# Substitutions in a minibinder against a Chitinophagaceae N-acetyltransferase domain-containing protein

Target sequence: MNNLLETREGGALVVKVASQEEFDKIHQFNHETFADEIPQHEKREDGKLVDAFHEKNTYIVALEGEELVGMVCYNAIRPFSLDKKMDNLDSFLPPHHNLVEIRLFAVKKNKRKQGIAIAMLKHLIPSLVAKGYDLGVISASLKELELYHNIGAVPFGSLVGTKDVPYQPLYFHINNLKGAFKVEGK

Starting binder sequence: NEEAREELRREVEEALEIITRRLKEAKKNAESGEISEEALEKFRRWYRMLRAELLEILEELEEEEKE

The target site combines a helical stretch carrying L142, K143, L145, E146 and H149 with loop residues between V154 and P166 and the strand residue Q168. The 67-residue binder faces it with two helices. Below, residue numbers up to 67 belong to the binder and higher ones to the target.

All structures and binding effects here are model predictions, and experiments might show otherwise. Each variant is made from and compared with the parent sequence, meaning the best design so far.

## 1. E53I

E53, in helix 2, rests against target S158 and L159, hydrogen bonding to S158 and the L159 backbone. Think of E53I as a large downgrade to predicted binding. The variant has no reliable bound position and is dropped. Isoleucine's side chain cannot form hydrogen bonds, which probably costs a polar anchor on the loop.

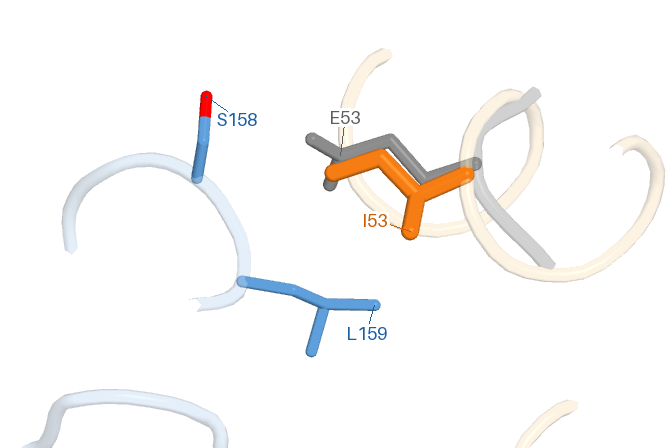
E53I laid onto the parent's pose near target S158 and L159, with the old side chain gray, the new one orange and target residues blue. Each close-up shows one of several predicted models, with close polar atoms joined by dashes; the description keeps to bonds found in a majority of the models.

## 2. W46N

W46, in helix 2, lies against target P155, F156 and Q168 and hydrogen bonds to Q168. W46N makes predicted binding little different, so the parent sequence stays. N46 touches V154, and binder Y47 gains contact with H149 and P155, perhaps offsetting the missing ring and contacts lost by A15, M49 and E56.

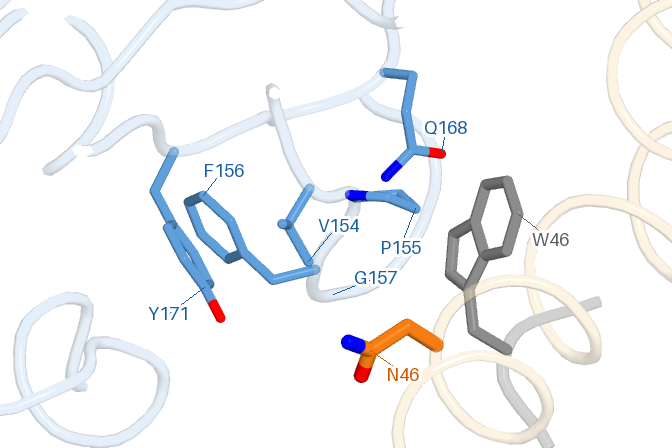
W46N with target V154, P155, F156 and Q168.

## 3. A15G

A15, in helix 1, sits against target L142. With A15G, the binder is predicted to grip the target worse. Its placement becomes uncertain, and alanine stays. Glycine removes a methyl group and tends to loosen helices, either of which could explain the loss.

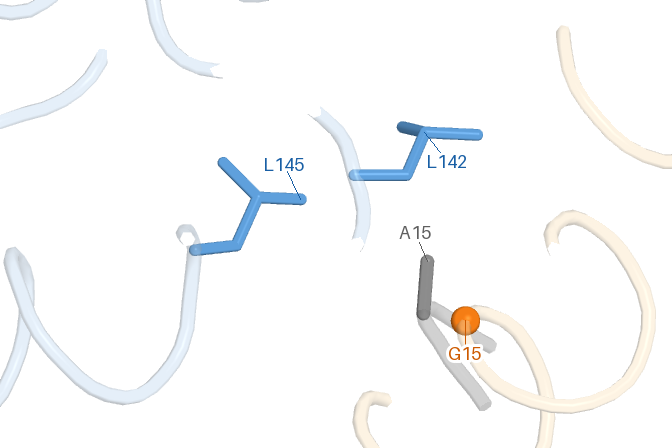
A15G with target L142 and L145.

## 4. E7R

E7, early in helix 1, forms a salt bridge with target K143. The predicted annotation for E7R is affinity-enhancing, and it enters the parent sequence. R7 gives up the bridge and sits near the like charge of target K109, so the contacts do not explain the gain.

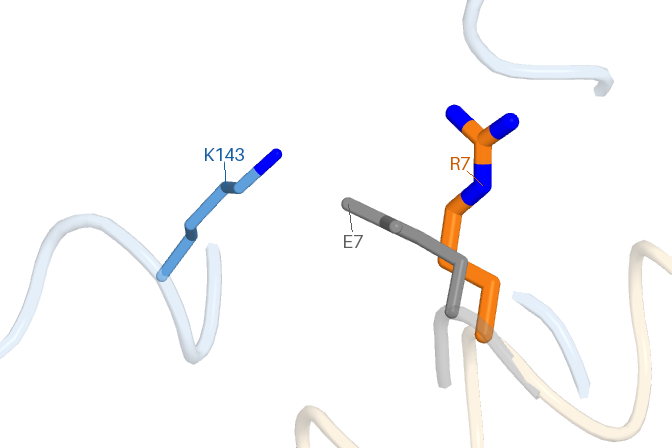
E7R with target K143.

## 5. L8M, E11D, S36E, E53K

L8 contacts target D164 and P166, E11 grazes L142 and K143, loop residue S36 has no steady partner, and E53 holds S158 and L159. The computed affinity of this variant falls far behind that of the parent sequence, which stays. No dependable complex emerges. Losing the E53 hydrogen bonds is a plausible cause, as in variant 1, but the other substitutions may contribute.

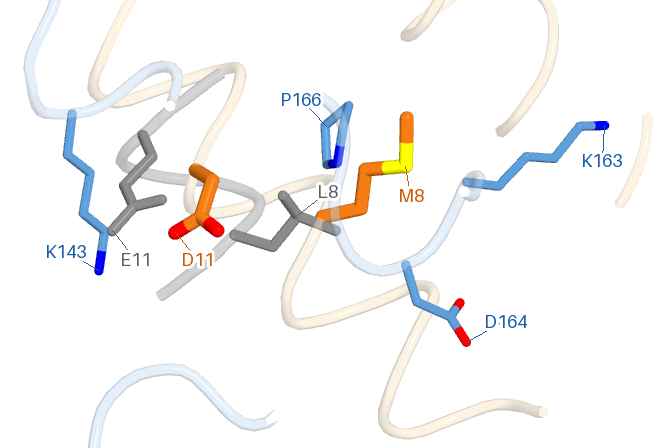
L8M and E11D with target K143, K163, D164 and P166.

## 6. A26Y

A26, in helix 1, makes no lasting contact with the target. Think of A26Y as a predicted downgrade to binding in this parent sequence, which keeps alanine. The tyrosine finds no steady partner either, so the contacts leave the loss unexplained.

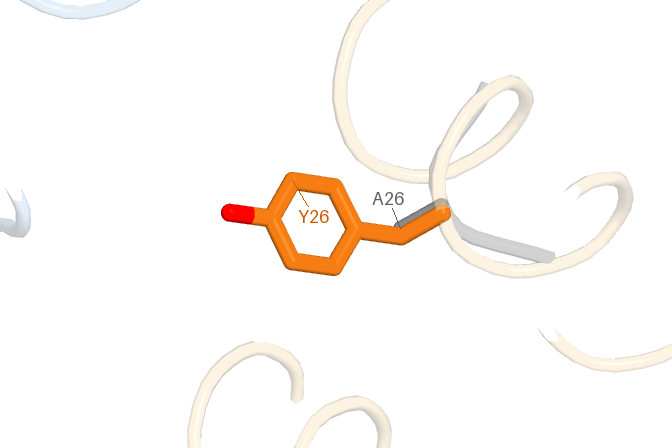
A26Y, with no target residue close enough to draw.

## 7. K42Y, W46P, L54F, I57L

Along helix 2, K42 brushes target Y171, W46 engages P155 and Q168, L54 meets L142, and I57 skims L159, K163 and P166. These substitutions make predicted binding much weaker and are discarded. The binder cannot be placed with confidence. Proline may disrupt the helix and phenylalanine may crowd L142, though neither effect is isolated.

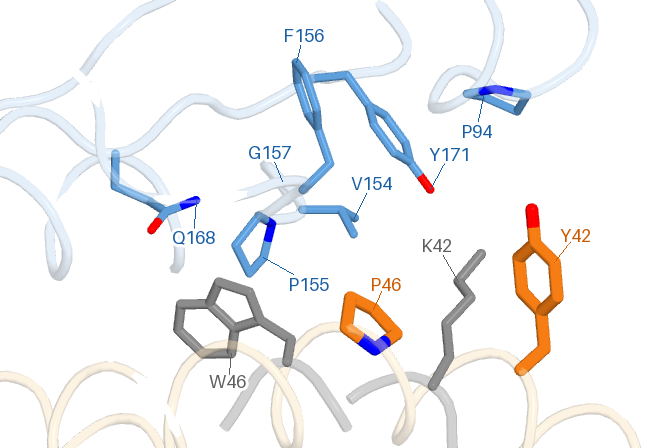
W46P and K42Y with target P155, F156, Q168 and Y171.

## 8. L8E, E34W, E56Q, E60Q

L8 touches target D164 and P166, loop residue E34 has no steady contact, and E56 and E60 both form salt bridges with K163. With these substitutions, the binder is expected to grip far worse, and none is kept. Its bound position is unresolved. Plausibly, E8 repels D164 while the neutral glutamines give up the charge attraction to K163.

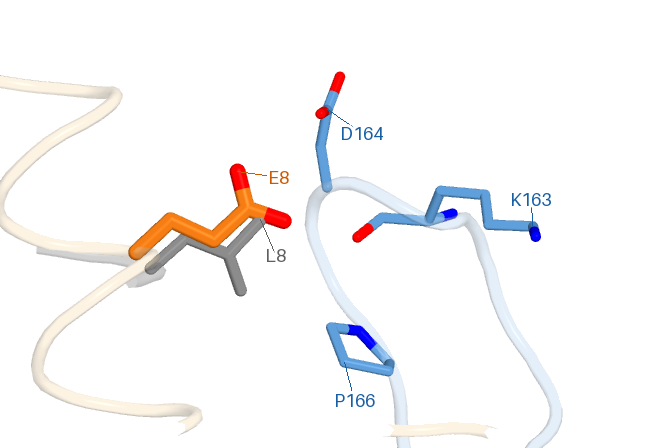
L8E laid onto the parent's pose near target K163, D164 and P166.

## 9. E25S

E25, in helix 1, hydrogen bonds to target H149 in the starting design but has no steady contact in the current parent sequence. E25S is predicted to be affinity-reducing and is dropped. No reliable complex is available to explain this, though serine's lower helix propensity may matter.

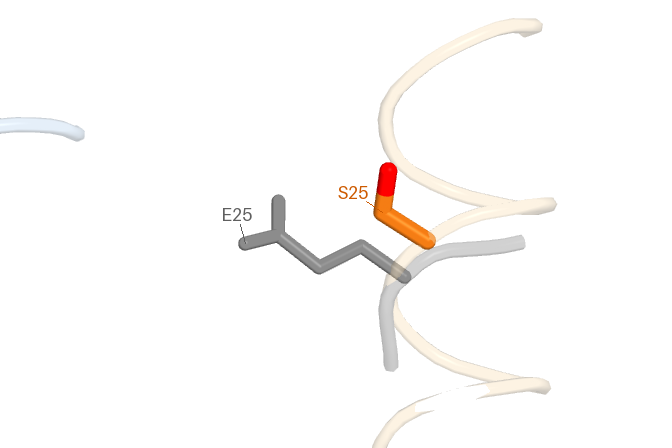
E25S, with no target residue near enough to show.

## 10. E11D, R21L, M49Q, L54I

E11 grazes target L142 and K143, R21 forms a salt bridge with E146, M49 lies along G157 and S158, and L54 contacts L142. The variant's predicted affinity trails that of the parent sequence, which stays.

D11 remains marginal and Q49 hydrogen bonds to S158. L21 loses the bridge, I54 only skims L142 and L159, and binder W46 loses its hydrogen bond to Q168. Any of these losses could contribute.

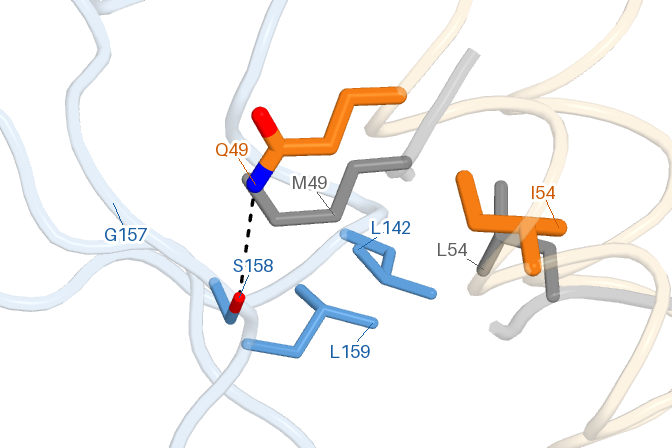
M49Q and L54I with target L142, G157, S158 and L159.

## 11. E60D

E60, late in helix 2, lies against target K163 and pairs with its charge. Think of E60D as neutral for predicted binding; it is not carried forward. The shorter aspartate keeps the salt bridge, suggesting that charge matters more than length here. Binder M49 loses its contact with S158.

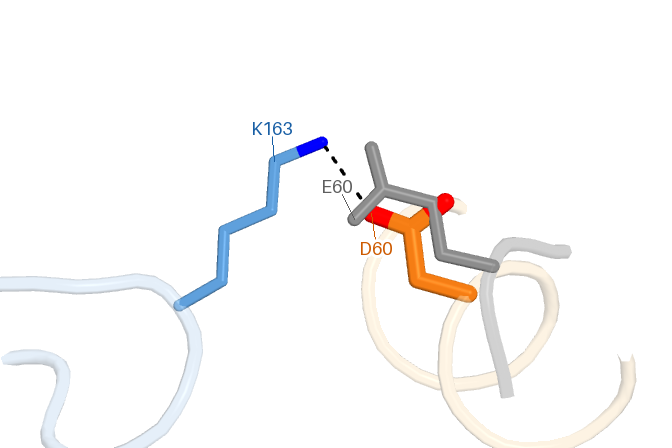
E60D with target K163.

## 12. R22M, K27I, K28R, K42R

R22, in helix 1, forms a salt bridge with target E146, touches H149 and hydrogen bonds to N150. K27 and K28 have no steady partners, and K42 brushes Y171. The substitutions make predicted binding much stronger, and all four join the parent sequence.

M22 settles against L145 and H149, binder F43 also reaches H149, and I27, R28 and R42 make no steady contact. A flexible, nonpolar methionine plausibly suits this leucine and histidine surface, but the gain belongs to the set.

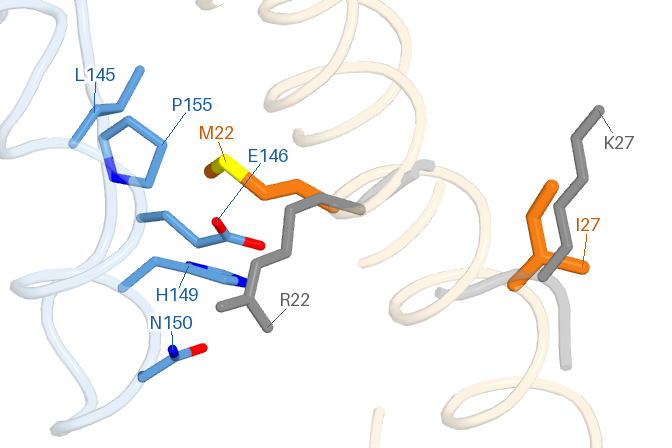
R22M and K27I with target L145, E146, H149 and N150.

## 13. M49H

M49, in helix 2, lies along target G157 and S158. With M49H, the binder's predicted grip is about the same, and methionine stays. H49 touches S158 and hydrogen bonds to it, perhaps balancing the loss of the G157 contact and of binder E56's bridge to K163.

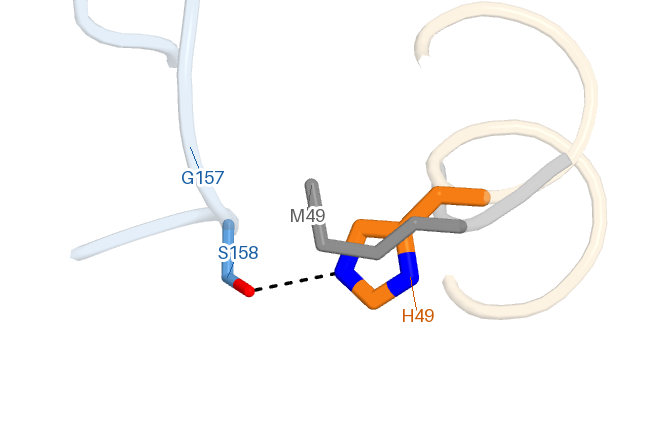
M49H with target G157 and S158.

## 14. A26Y

A26 still has no steady target contact, though the parent sequence now includes the substitutions of variant 12. Here the predicted annotation for A26Y is affinity-enhancing, and it is kept.

Y26 rests against target H149 while binder F43 loses that contact, and E25 now touches and hydrogen bonds to H149. The same substitution scores worse in variant 6, so its value depends on context. Possibly M22, one helical turn away, leaves room for the ring where R22 does not.

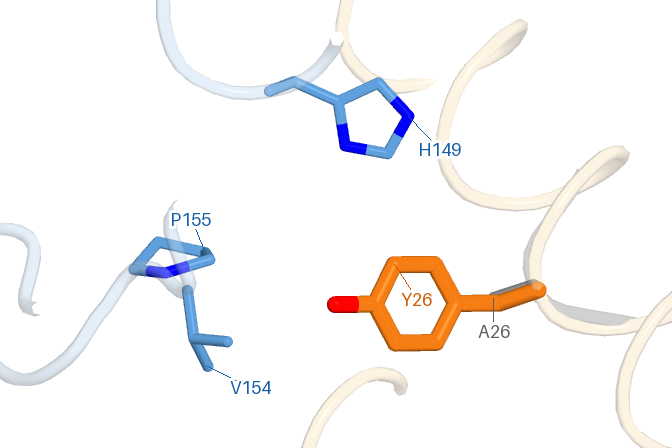
A26Y with target H149, V154 and P155.

## 15. E25D, Y26F, M49A, E60L

E25 and Y26 engage target H149, M49 covers G157 and S158, and E60 pairs with K163. The modelled affinity conferred by these substitutions trails that of the parent sequence, so they are dropped.

D25 keeps a hydrogen bond to H149 and F26 still lies against it, but A49 loses the loop and L60 only grazes K163. Binder F43 gains V154 while W46 loses F156. A looser hold on the loop is a likely cause, though no substitution is isolated.

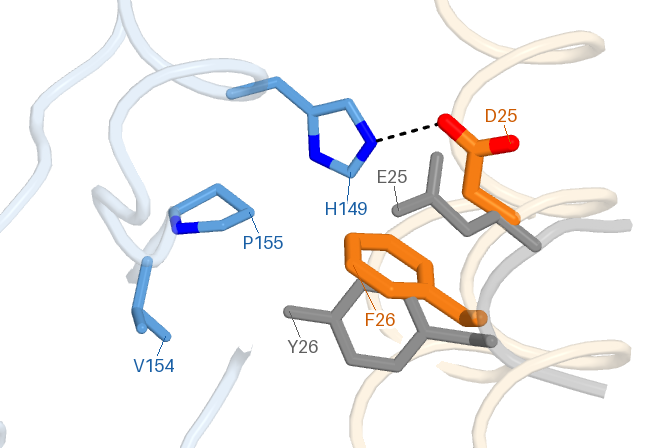
Y26F and E25D with target H149, V154 and P155.

## 16. I18V

I18, in helix 1, rests against target E146. Think of I18V as a neutral substitution for predicted binding; isoleucine stays. Valine contacts both L145 and E146, so a smaller branched side chain appears sufficient.

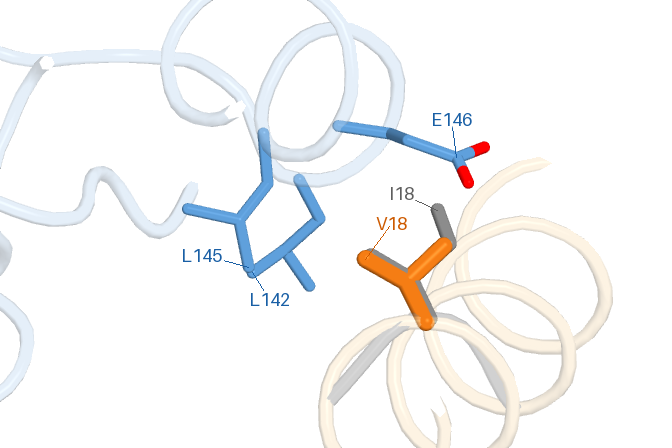
I18V with target L142, L145 and E146.

## 17. M49Q

M49 contacts target G157 and S158. On its own, M49Q leaves predicted binding about the same and is not adopted. Q49 touches and hydrogen bonds to S158, while binder E25 fits less closely against H149. As with histidine, a polar side chain that reaches S158 seems adequate. This hints that the loss in variant 10 comes from its other substitutions, although the parent sequence differs.

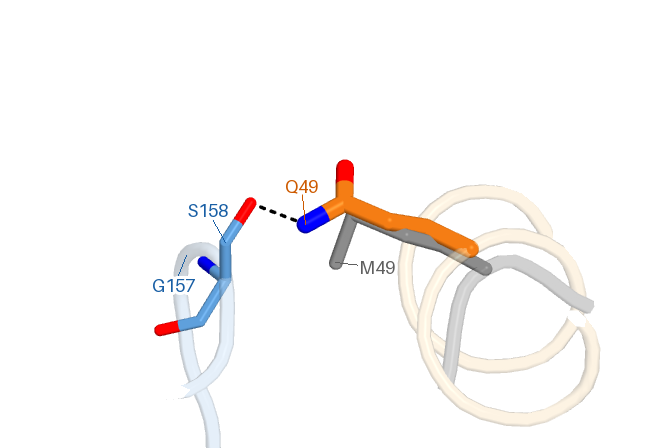
M49Q with target G157 and S158.

## 18. E11A

E11, in helix 1, makes only glancing contact with target L142 and K143. With E11A, the binder is expected to grip about the same, and the parent sequence stays. A11 still brushes L142, suggesting that the glutamate adds little.

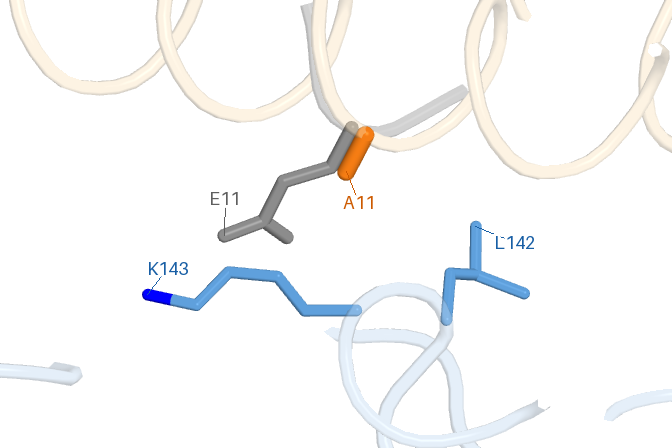
E11A with target L142 and K143.

## The resulting design

The best design is variant 14, which carries E7R, R22M, A26Y, K27I, K28R and K42R. Its predicted binding is far better than that of the starting design, and its interface is modelled with confidence.

Final binder sequence: NEEARERLRREVEEALEIITRMLKEYIRNAESGEISEEALERFRRWYRMLRAELLEILEELEEEEKE

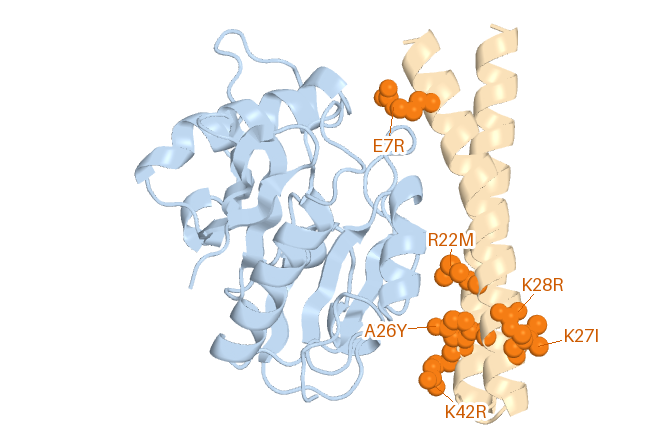
The whole final complex, with the target pale blue, the binder pale orange and side chains that differ from the start as orange spheres.

## What this target wants from a binder

At the target helix, the predictions favor surrounding H149 with methionine at binder position 22, tyrosine at 26 and a hydrogen-bonding glutamate at 25. The tyrosine helps only after the set containing R22M is in place. Nearby, the favored design has nonpolar A15 and L54 against L142, isoleucine or valine at 18, and positive R21 opposite E146. Arginine is also preferred at 7, for unclear reasons.

At the target loop, the predictions favor glutamate at 53, where it meets S158 and hydrogen bonds to the L159 backbone. Either acidic residue serves at 60, opposite K163, and L8 covers D164 and P166. Other positions look more tolerant: 49 accepts methionine, histidine or glutamine, 11 accepts alanine, and 46 accepts asparagine in the starting design.

The clearest things to avoid, by these predictions, are isoleucine at 53, glycine at 15 and serine at 25. Proline within helix 2, lysine at 53, an acid facing D164, and removal of the charges facing E146 or K163 also look unfavorable, though that evidence comes only from combined substitutions.